# Side-chain replacements in a minibinder against a DUF3598 protein

A tryptophan on a target strand, with acidic side chains and an arginine nearby, marks the site considered here. The target is a DUF3598 domain-containing protein from Pseudomonadota, and the binder is a helical minibinder of 92 residues. All structures and binding outcomes are computed rather than measured.

Target sequence: MTSDDAVMRIMRRHEGTWRGRYRHIDIDGVLLDEHDTAVECVFPDEGPYAYVQRNRFSWPDGREESMEFGGVLRDGMLHWDTDSFTGHAWVTHEDAILLKLYRKDEPGVTFTEIILLEDGADHRCRTWHWFRDGTPFQRTLCDEYRVRE

Starting binder sequence: SSPEEEALRKEAYEAMKKQGLGDLLLEFMEKLDKADEKEGREVLEEQLKKVRDRLKNELGLSEEEAEKYGREAMNFMRRLVYIRFNRGKNDF

Co-folded model of the target and the binder:
């Protein structure tokens, strides 16, 4: 099994549509904001991307934001290079997905995200650790539940 | 500012004036209106100190009392900075 095959085996566990709620929390535990998410994880058979993610965020006042981005499989990792950010993702023993993302639109802001899903489960957890110029300043927490047909 | 930011400002003011801190929130919002994100973080740190000092030095609260009594006010100010500068930037 190649390192590319190993990362994609774990990534494909997440295929489908997920709904959840983001909670953004500062380092003192203050809830800064929360909002709903819908996330689609797609694995195209053609084109340059091995993985595509489509996000929709919504707030109680009716504001919505949508985004889509694709990852390129290389050297046992997924890589992103968009107008807004660069980053990469890998898998660990125990089948965790970790990713590191660097904001282009907020210089000096990065995060590390951890994504955990038990094989065959319909509930995944995601945790972001945000850094500004190398100093942690925020967390984001999300529990996501698979949407079934 | 967005309707959500305006609503939070109103809620914050009503809560903070009951605590004798309304003037500190008005000062904060005026400075925040003129700030970019980096300046906004500096404004926040300065204003949190002013709230804490007011509670301890002018209202006679202990450190513990000031932290408990001022928690809601300080949380409102942190949320105002986030809503103004950082909302909607978690793409992943």
């Amino acid at each position: 099994m190649t390192s590319d095959d190993a990362v994609m085996r774990i990534m494909r566990r997440h295929e489908g549509t997920w709904r959840g709620r983001y909670r953004h929390i500062d380092i003192d535990g203050v809830l800064l904001d929360e909002h709903d998410t819908a996330v689609e994880c797609v694995f195209p058979d053609e084109g340059p991307y091995a993985y595509v993610q489509r996000n929709r965020f919504s707030w109680p006042d009716g504001r919505e934001e949508s985004m889509e981005f694709g990852g390129v499989l290389r050297d046992g990792m997924l890589h992103w290079d968009t107008d807004s950010f660069t980053g990469h993702a890998w898998v660990t023993h125990e089948d965790a997905i970790l990713l590191k993302l660097y904001r282009k639109d907020e210089p000096g802001v990065t995060f590390t995200e951890i994504i955990l899903l038990e094989d065959g489960a319909d509930h995944r957890c995601r945790t972001w650790h945000w850094f500004r110029d190398g100093t942690p300043f925020q967390r984001t927490l999300c529990d996501e539940y698979r949407v079934r047909e | 500012s967005s309707p959500e930011e305006e609503a939070l400002r109103k809620e914050a003011y009503e809560a903070m004036k009951k605590q004798g801190l309304g003037d500190l929130l008005l000062e904060f919002m005026e400075k925040l209106d003129k700030a970019d994100e980096k300046e906004g973080r500096e404004v926040l740190e300065e204003q949190l100190k002013k709230v804490r000092d007011r509670l301890k030095n002018e209202l006679g609260l202990s450190e513990e009392e000031a932290e408990k009594y001022g928690r809601e006010a300080m949380n409102f100010m942190r949320r105002l900075v986030y809503i103004r500068f950082n909302r909607g930037k978690n793409d992943f």

Each variant modifies the working design, the best binder so far, and its replacements are discarded unless described as kept.

## The fourth helix and the tail

Variant 1 changes binder arginine 71 to tryptophan and asparagine 90 to tyrosine. Arg71 has no stable target contact, while Asn90 lies against target Tyr22, His24, Trp128 and Trp130, hydrogen-bonding to Trp128. With these replacements, the binder is predicted to bind more avidly, and both are kept.

The pose shifts, and Trp71 rests on target Asp28 and Val30. Tyr90 hydrogen-bonds to target Glu106 and Arg132 and meets Trp130 and Phe137, surroundings that plausibly suit a ring bearing a hydroxyl. Either replacement could supply the gain.

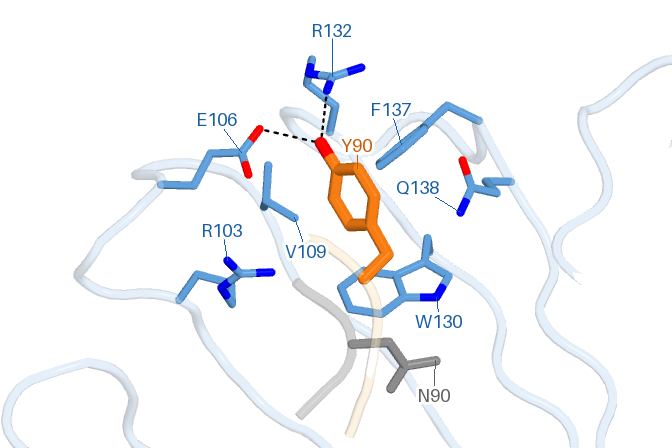
Binder asparagine 90 to tyrosine near target Glu106, Trp130, Arg132 and Phe137, with the old side chain gray, the new orange and target residues blue. Only one of the repeated predictions is pictured each time, with dashes for its possible hydrogen bonds; the text goes by what most predictions agree on, which may be fewer bonds.

Variant 2 changes arginine 78 to asparagine and tyrosine 90 to phenylalanine. Binder Arg78 forms salt bridges with target Asp26 and Asp28, and Tyr90 bonds to target Glu106 and Arg132. Should the binder carry both, its predicted affinity falls sharply. It docks differently, with Asn78 against target Thr127 and His129 and Phe90 lacking a lasting contact. Losing the charge and the hydroxyl may release the earlier pose.

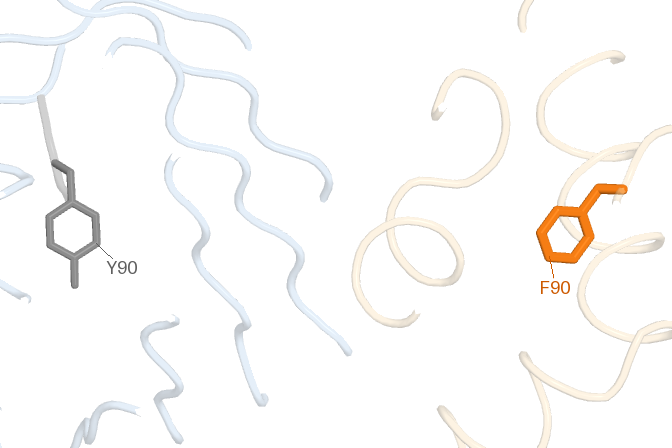
Binder tyrosine 90 to phenylalanine, with the old binder overlaid on the new pose and no target residue near enough to draw.

Variant 3 changes arginine 78 to methionine and phenylalanine 92 to leucine. Arg78 pairs with the target aspartates, while Phe92 sits among target Met67, Phe85, Leu101, Arg103, Phe111 and Trp130. The computed effect on binding is strongly unfavorable. No reliable pose emerges. Methionine cannot form salt bridges and leucine offers less surface, so either may contribute.

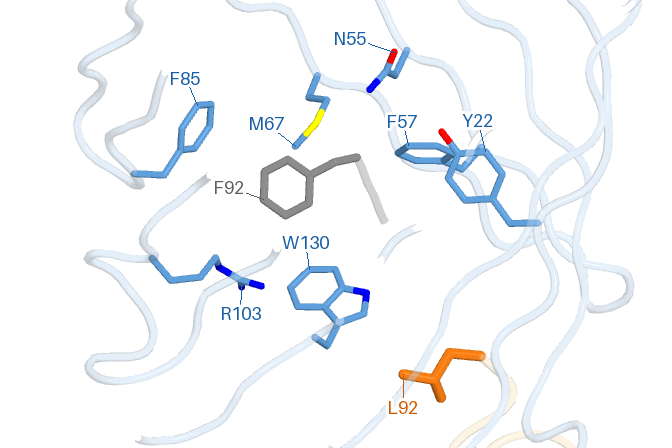
Binder phenylalanine 92 to leucine, overlaid on the earlier pose, near target Met67, Phe85 and Trp130.

Variant 4 changes serine 2 to asparagine and arginine 87 to aspartate. Ser2 grazes target Asp61, while Arg87 forms salt bridges with target Asp33 and Asp61 and lies along Trp59 and Arg63. If these replacements go ahead, the working design is expected to remain much the better binder. The variant's placement is uncertain, perhaps because Asp87 repels the target aspartates.

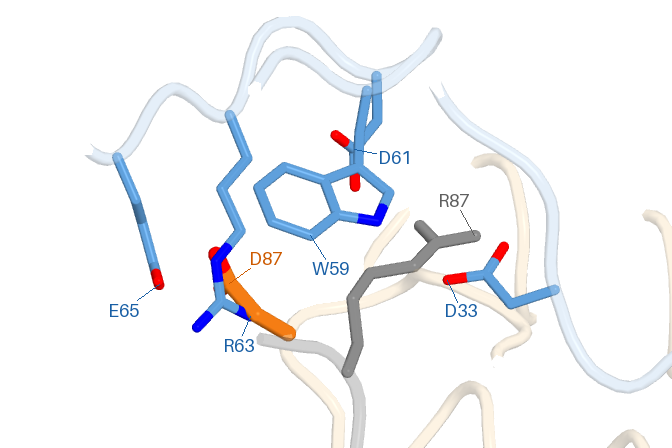
Binder arginine 87 to aspartate, overlaid on the earlier pose, near target Asp33, Trp59 and Asp61.

Variant 5 changes arginine 78 to lysine and arginine 87 to alanine. Both arginines pair with target aspartates. As a result of the replacements, much predicted affinity is lost. No dependable complex forms in the model. Lysine preserves charge, so the likelier cause is alanine's inability to cover target Trp59.

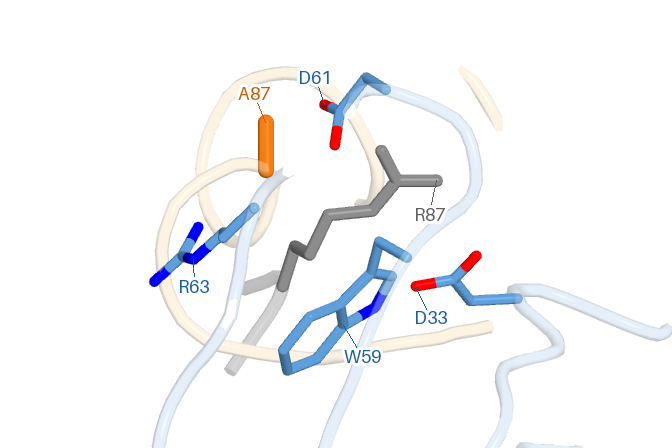
Binder arginine 87 to alanine, overlaid on the earlier pose, near target Asp33, Trp59 and Arg63.

## Around target Val30 and the neighboring strands

Variant 6 changes asparagine 75 to glutamate and arginine 79 to tyrosine. Both original helix residues rest on target Val30. With this pair, the binder is predicted to bind far less avidly. Its position is unresolved, and a more negative helix may be ill suited to the target's acidic loop.

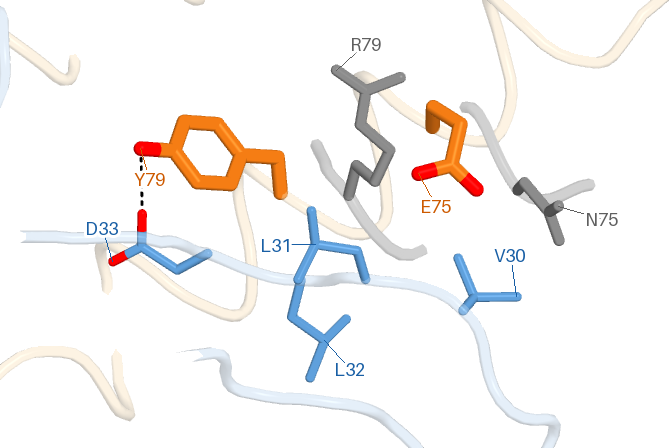
Binder arginine 79 to tyrosine and asparagine 75 to glutamate near target Val30, Leu31, Leu32 and Asp33.

Variant 7 changes lysine 89 to arginine and phenylalanine 92 to aspartate. Lys89 makes a backbone hydrogen bond with target Arg103, and Phe92 occupies a largely nonpolar pocket. Should the binder carry both, its modelled affinity drops steeply. No clear pose is found, possibly because burying aspartate's charge is costly.

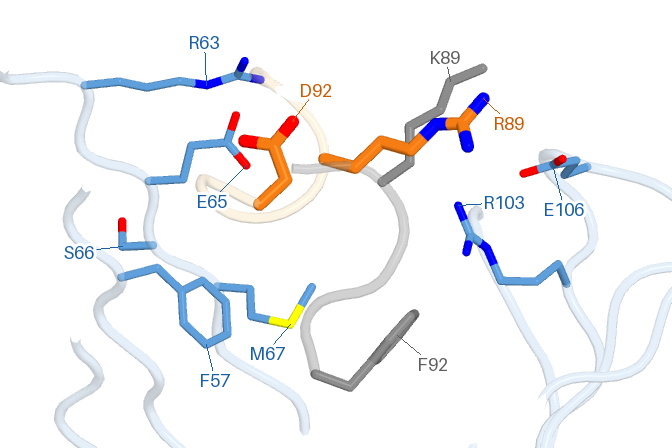
Binder phenylalanine 92 to aspartate and lysine 89 to arginine, overlaid on the earlier pose, near target Met67, Arg103 and Glu106.

Variant 8 changes asparagine 75 and lysine 89 each to tryptophan. The originals contact target Val30 and Arg103, respectively. The predicted effect is highly unfavorable. The docking is too uncertain to show why, though the large rings may crowd the interface.

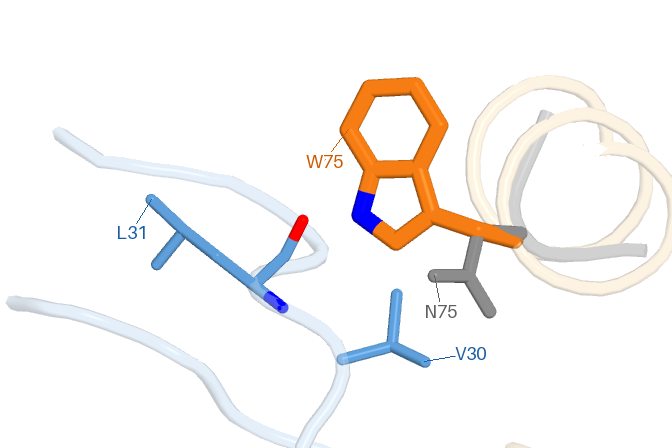
Binder asparagine 75 to tryptophan, overlaid on the earlier pose, near target Val30 and Leu31.

Variant 9 changes tyrosine 82 to tryptophan and arginine 87 to glutamate. Tyr82 lies against target His24, Leu32 and Asp33, and Arg87 bridges target Asp33 and Asp61. If both go ahead, the working design stays far ahead in predicted binding. Without a settled pose, added bulk at 82 and charge repulsion at 87 both remain possible causes.

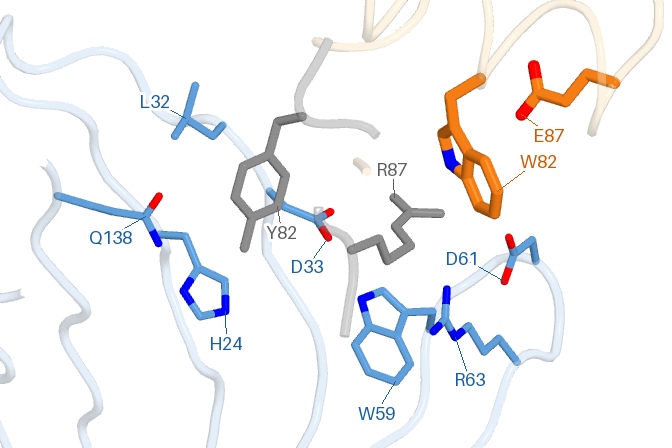
Binder tyrosine 82 to tryptophan and arginine 87 to glutamate, overlaid on the earlier pose, near target His24, Asp33 and Trp59.

Variant 10 changes asparagine 75 to tryptophan and arginine 79 to valine, both at contacts with target Val30. As a result, computed affinity is greatly reduced. The complex is poorly defined. Tryptophan may be too large, while valine removes a positive charge and may weaken the helix.

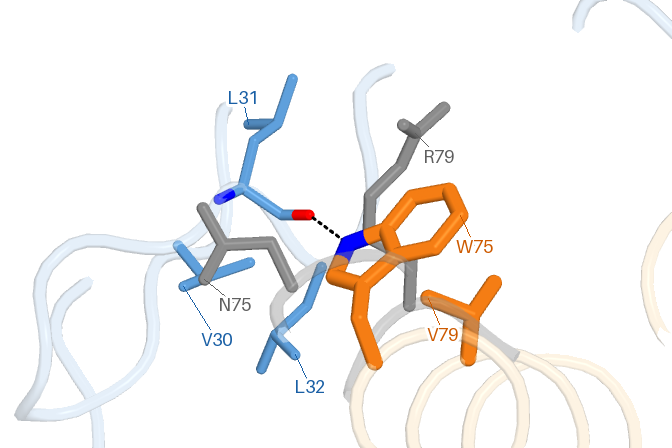
Binder asparagine 75 to tryptophan and arginine 79 to valine near target Val30, Leu31 and Leu32.

## Around target Trp59 and Glu106

Variant 11 changes glycine 70 and arginine 87 each to tyrosine. Gly70 has no persistent contact, while Arg87 covers target Trp59 and pairs with Asp33 and Asp61. With these replacements, the binder is expected to bind more avidly, and both are kept.

Tyr87 gives up the salt bridges but lies against target Asp33, Trp59 and Arg63, retaining the backbone hydrogen bond to Arg63. Binder Lys89 gains a salt bridge to target Glu106. Packing may therefore matter more than positive charge at 87. Tyr70 makes no stable contact, although an indirect contribution is possible.

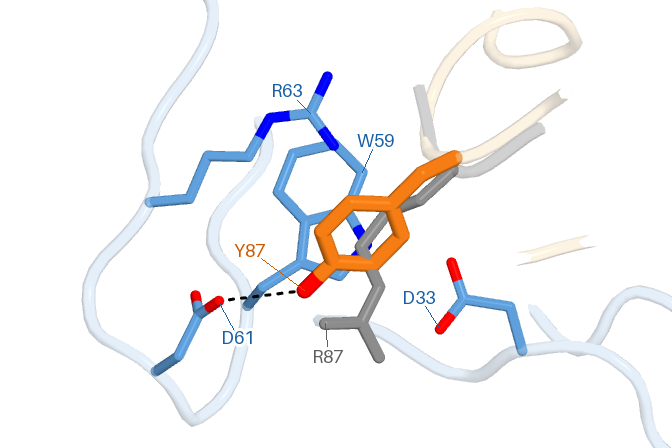
Binder arginine 87 to tyrosine near target Asp33, Trp59, Asp61 and Arg63.

Variant 12 changes asparagine 75 and lysine 89 each to aspartate. Asn75 touches target Val30, and Lys89 engages target Arg103 and Glu106. Should the binder carry both, its predicted affinity falls markedly. No trustworthy pose results, plausibly because the new carboxylates face target Glu106 and the acidic loop.

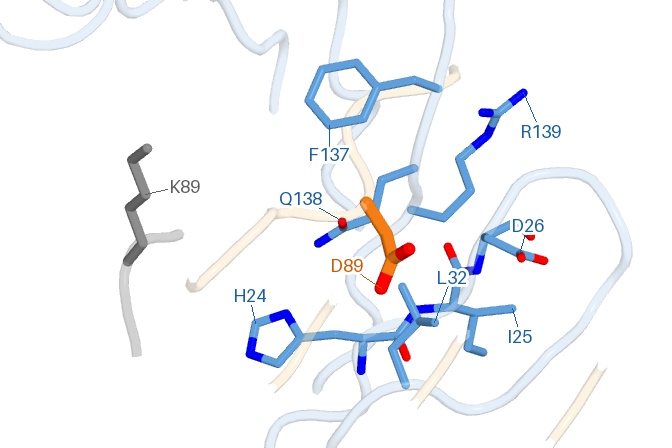
Binder lysine 89 to aspartate, overlaid on the earlier pose, near target His24, Asp26 and Phe137.

Variant 13 changes serine 2 to phenylalanine and tyrosine 90 to isoleucine. Ser2 now has no regular partner, while Tyr90 contacts target Glu106, Trp130, Arg132 and Phe137. The computed verdict is strongly unfavorable. The binding mode is unclear, but isoleucine's lack of a ring and hydroxyl is a likely reason.

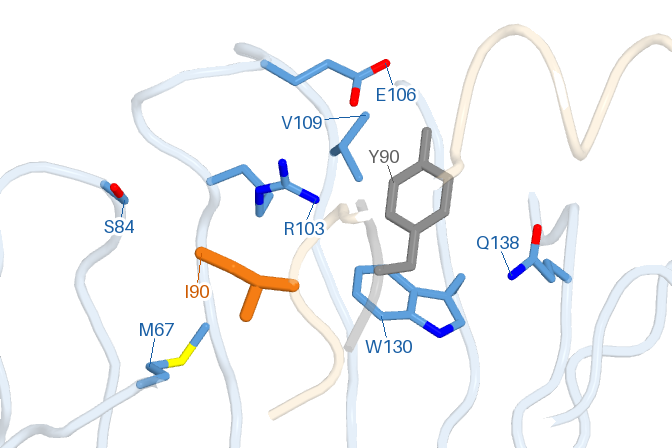
Binder tyrosine 90 to isoleucine, overlaid on the earlier pose, near target Arg103, Glu106 and Trp130.

## The acidic loop and the nonpolar pocket

Variant 14 changes arginine 78 to lysine and phenylalanine 92 to isoleucine. Arg78 bridges target Asp26 and Asp28, and Phe92 fills the pocket by target Met67 and Phe111. If both go ahead, the working design is predicted to be outperformed, so both are kept.

Lys78 preserves the salt bridges and also rests on target Asp26 and Val30. Ile92 meets target Met67, Phe69 and Phe111, suggesting that the pocket does not require a ring. Neither replacement can be credited alone, but lysine's acceptance here points further toward Ala87 as the problem in variant 5.

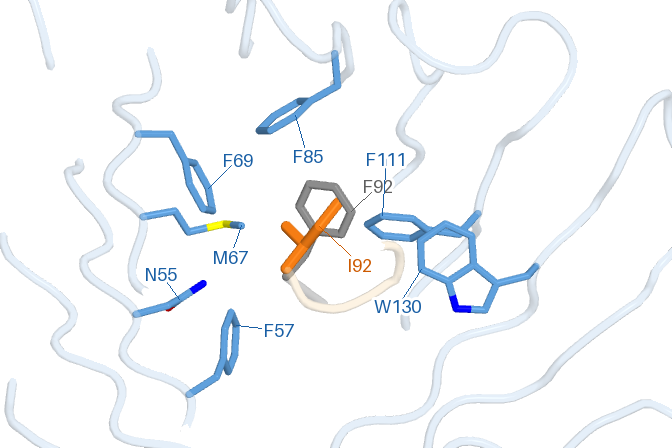
Binder phenylalanine 92 to isoleucine near target Met67, Phe69 and Phe111.

Variant 15 changes lysine 78 to tryptophan and tyrosine 87 to glutamate. Lys78 pairs with target Asp26 and Asp28, while Tyr87 covers target Trp59 and now hydrogen-bonds to Asp61. As a result of these replacements, much modelled affinity is lost. The pose is indeterminate, and lost attraction at 78 may compound repulsion at 87.

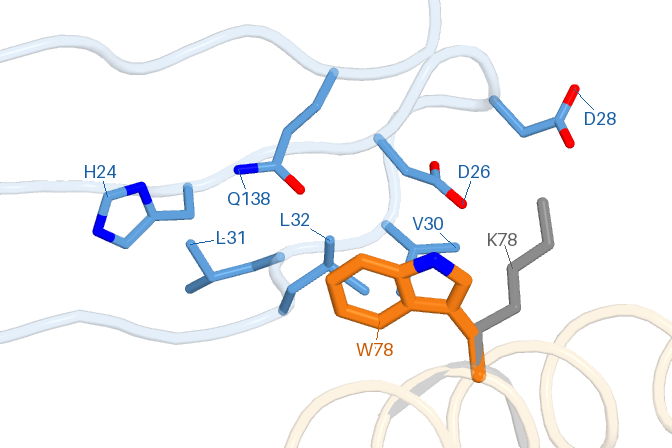
Binder lysine 78 to tryptophan, overlaid on the earlier pose, near target Asp26, Asp28 and Val30.

Variant 16 changes tryptophan 71 to phenylalanine and lysine 78 to asparagine. Trp71 now only brushes target Asp28 and Gly29, while Lys78 holds its salt bridges. With this pair, the binder is predicted to bind far less avidly. No firm placement emerges, consistent with the other variants that remove the charge at 78.

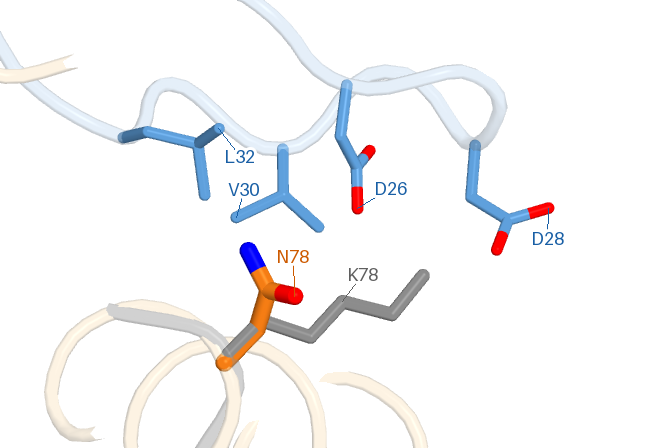
Binder lysine 78 to asparagine, overlaid on the earlier pose, near target Asp26, Asp28 and Val30.

## The interface as a whole

Variant 14 is the best design overall and is predicted to bind far better than the start. It carries Tyr70, Trp71, Lys78, Tyr87, Tyr90 and Ile92.

Final binder sequence: SSPEEEALRKEAYEAMKKQGLGDLLLEFMEKLDKADEKEGREVLEEQLKKVRDRLKNELGLSEEEAEKYYWEAMNFMKRLVYIRFNYGKYDI

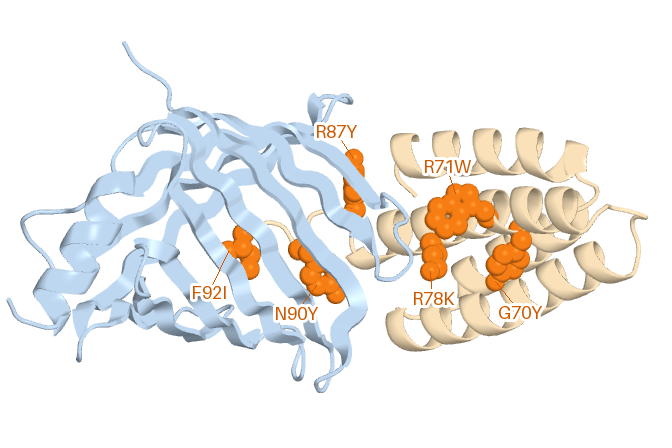
The final complex, with the target pale blue, the binder pale orange and side chains that differ from the start as orange spheres.

The predictions favor a binder anchored by its fourth helix and tail. They favor a positive side chain at 78 for target Asp26 and Asp28, and tyrosine at 87 to cover target Trp59. Tyrosine at 90 suits the mixed polar and aromatic patch around target Glu106 and Trp130, and a nonpolar residue such as isoleucine at 92 suits the pocket by target Met67 and Phe111.

They also favor retaining binder Asn75, Tyr82 and Lys89, while avoiding neutral residues at 78, tryptophan at 75, and acidic residues at 75, 87, 89 or 92. Because the replacements come in pairs, each single-position preference remains an inference.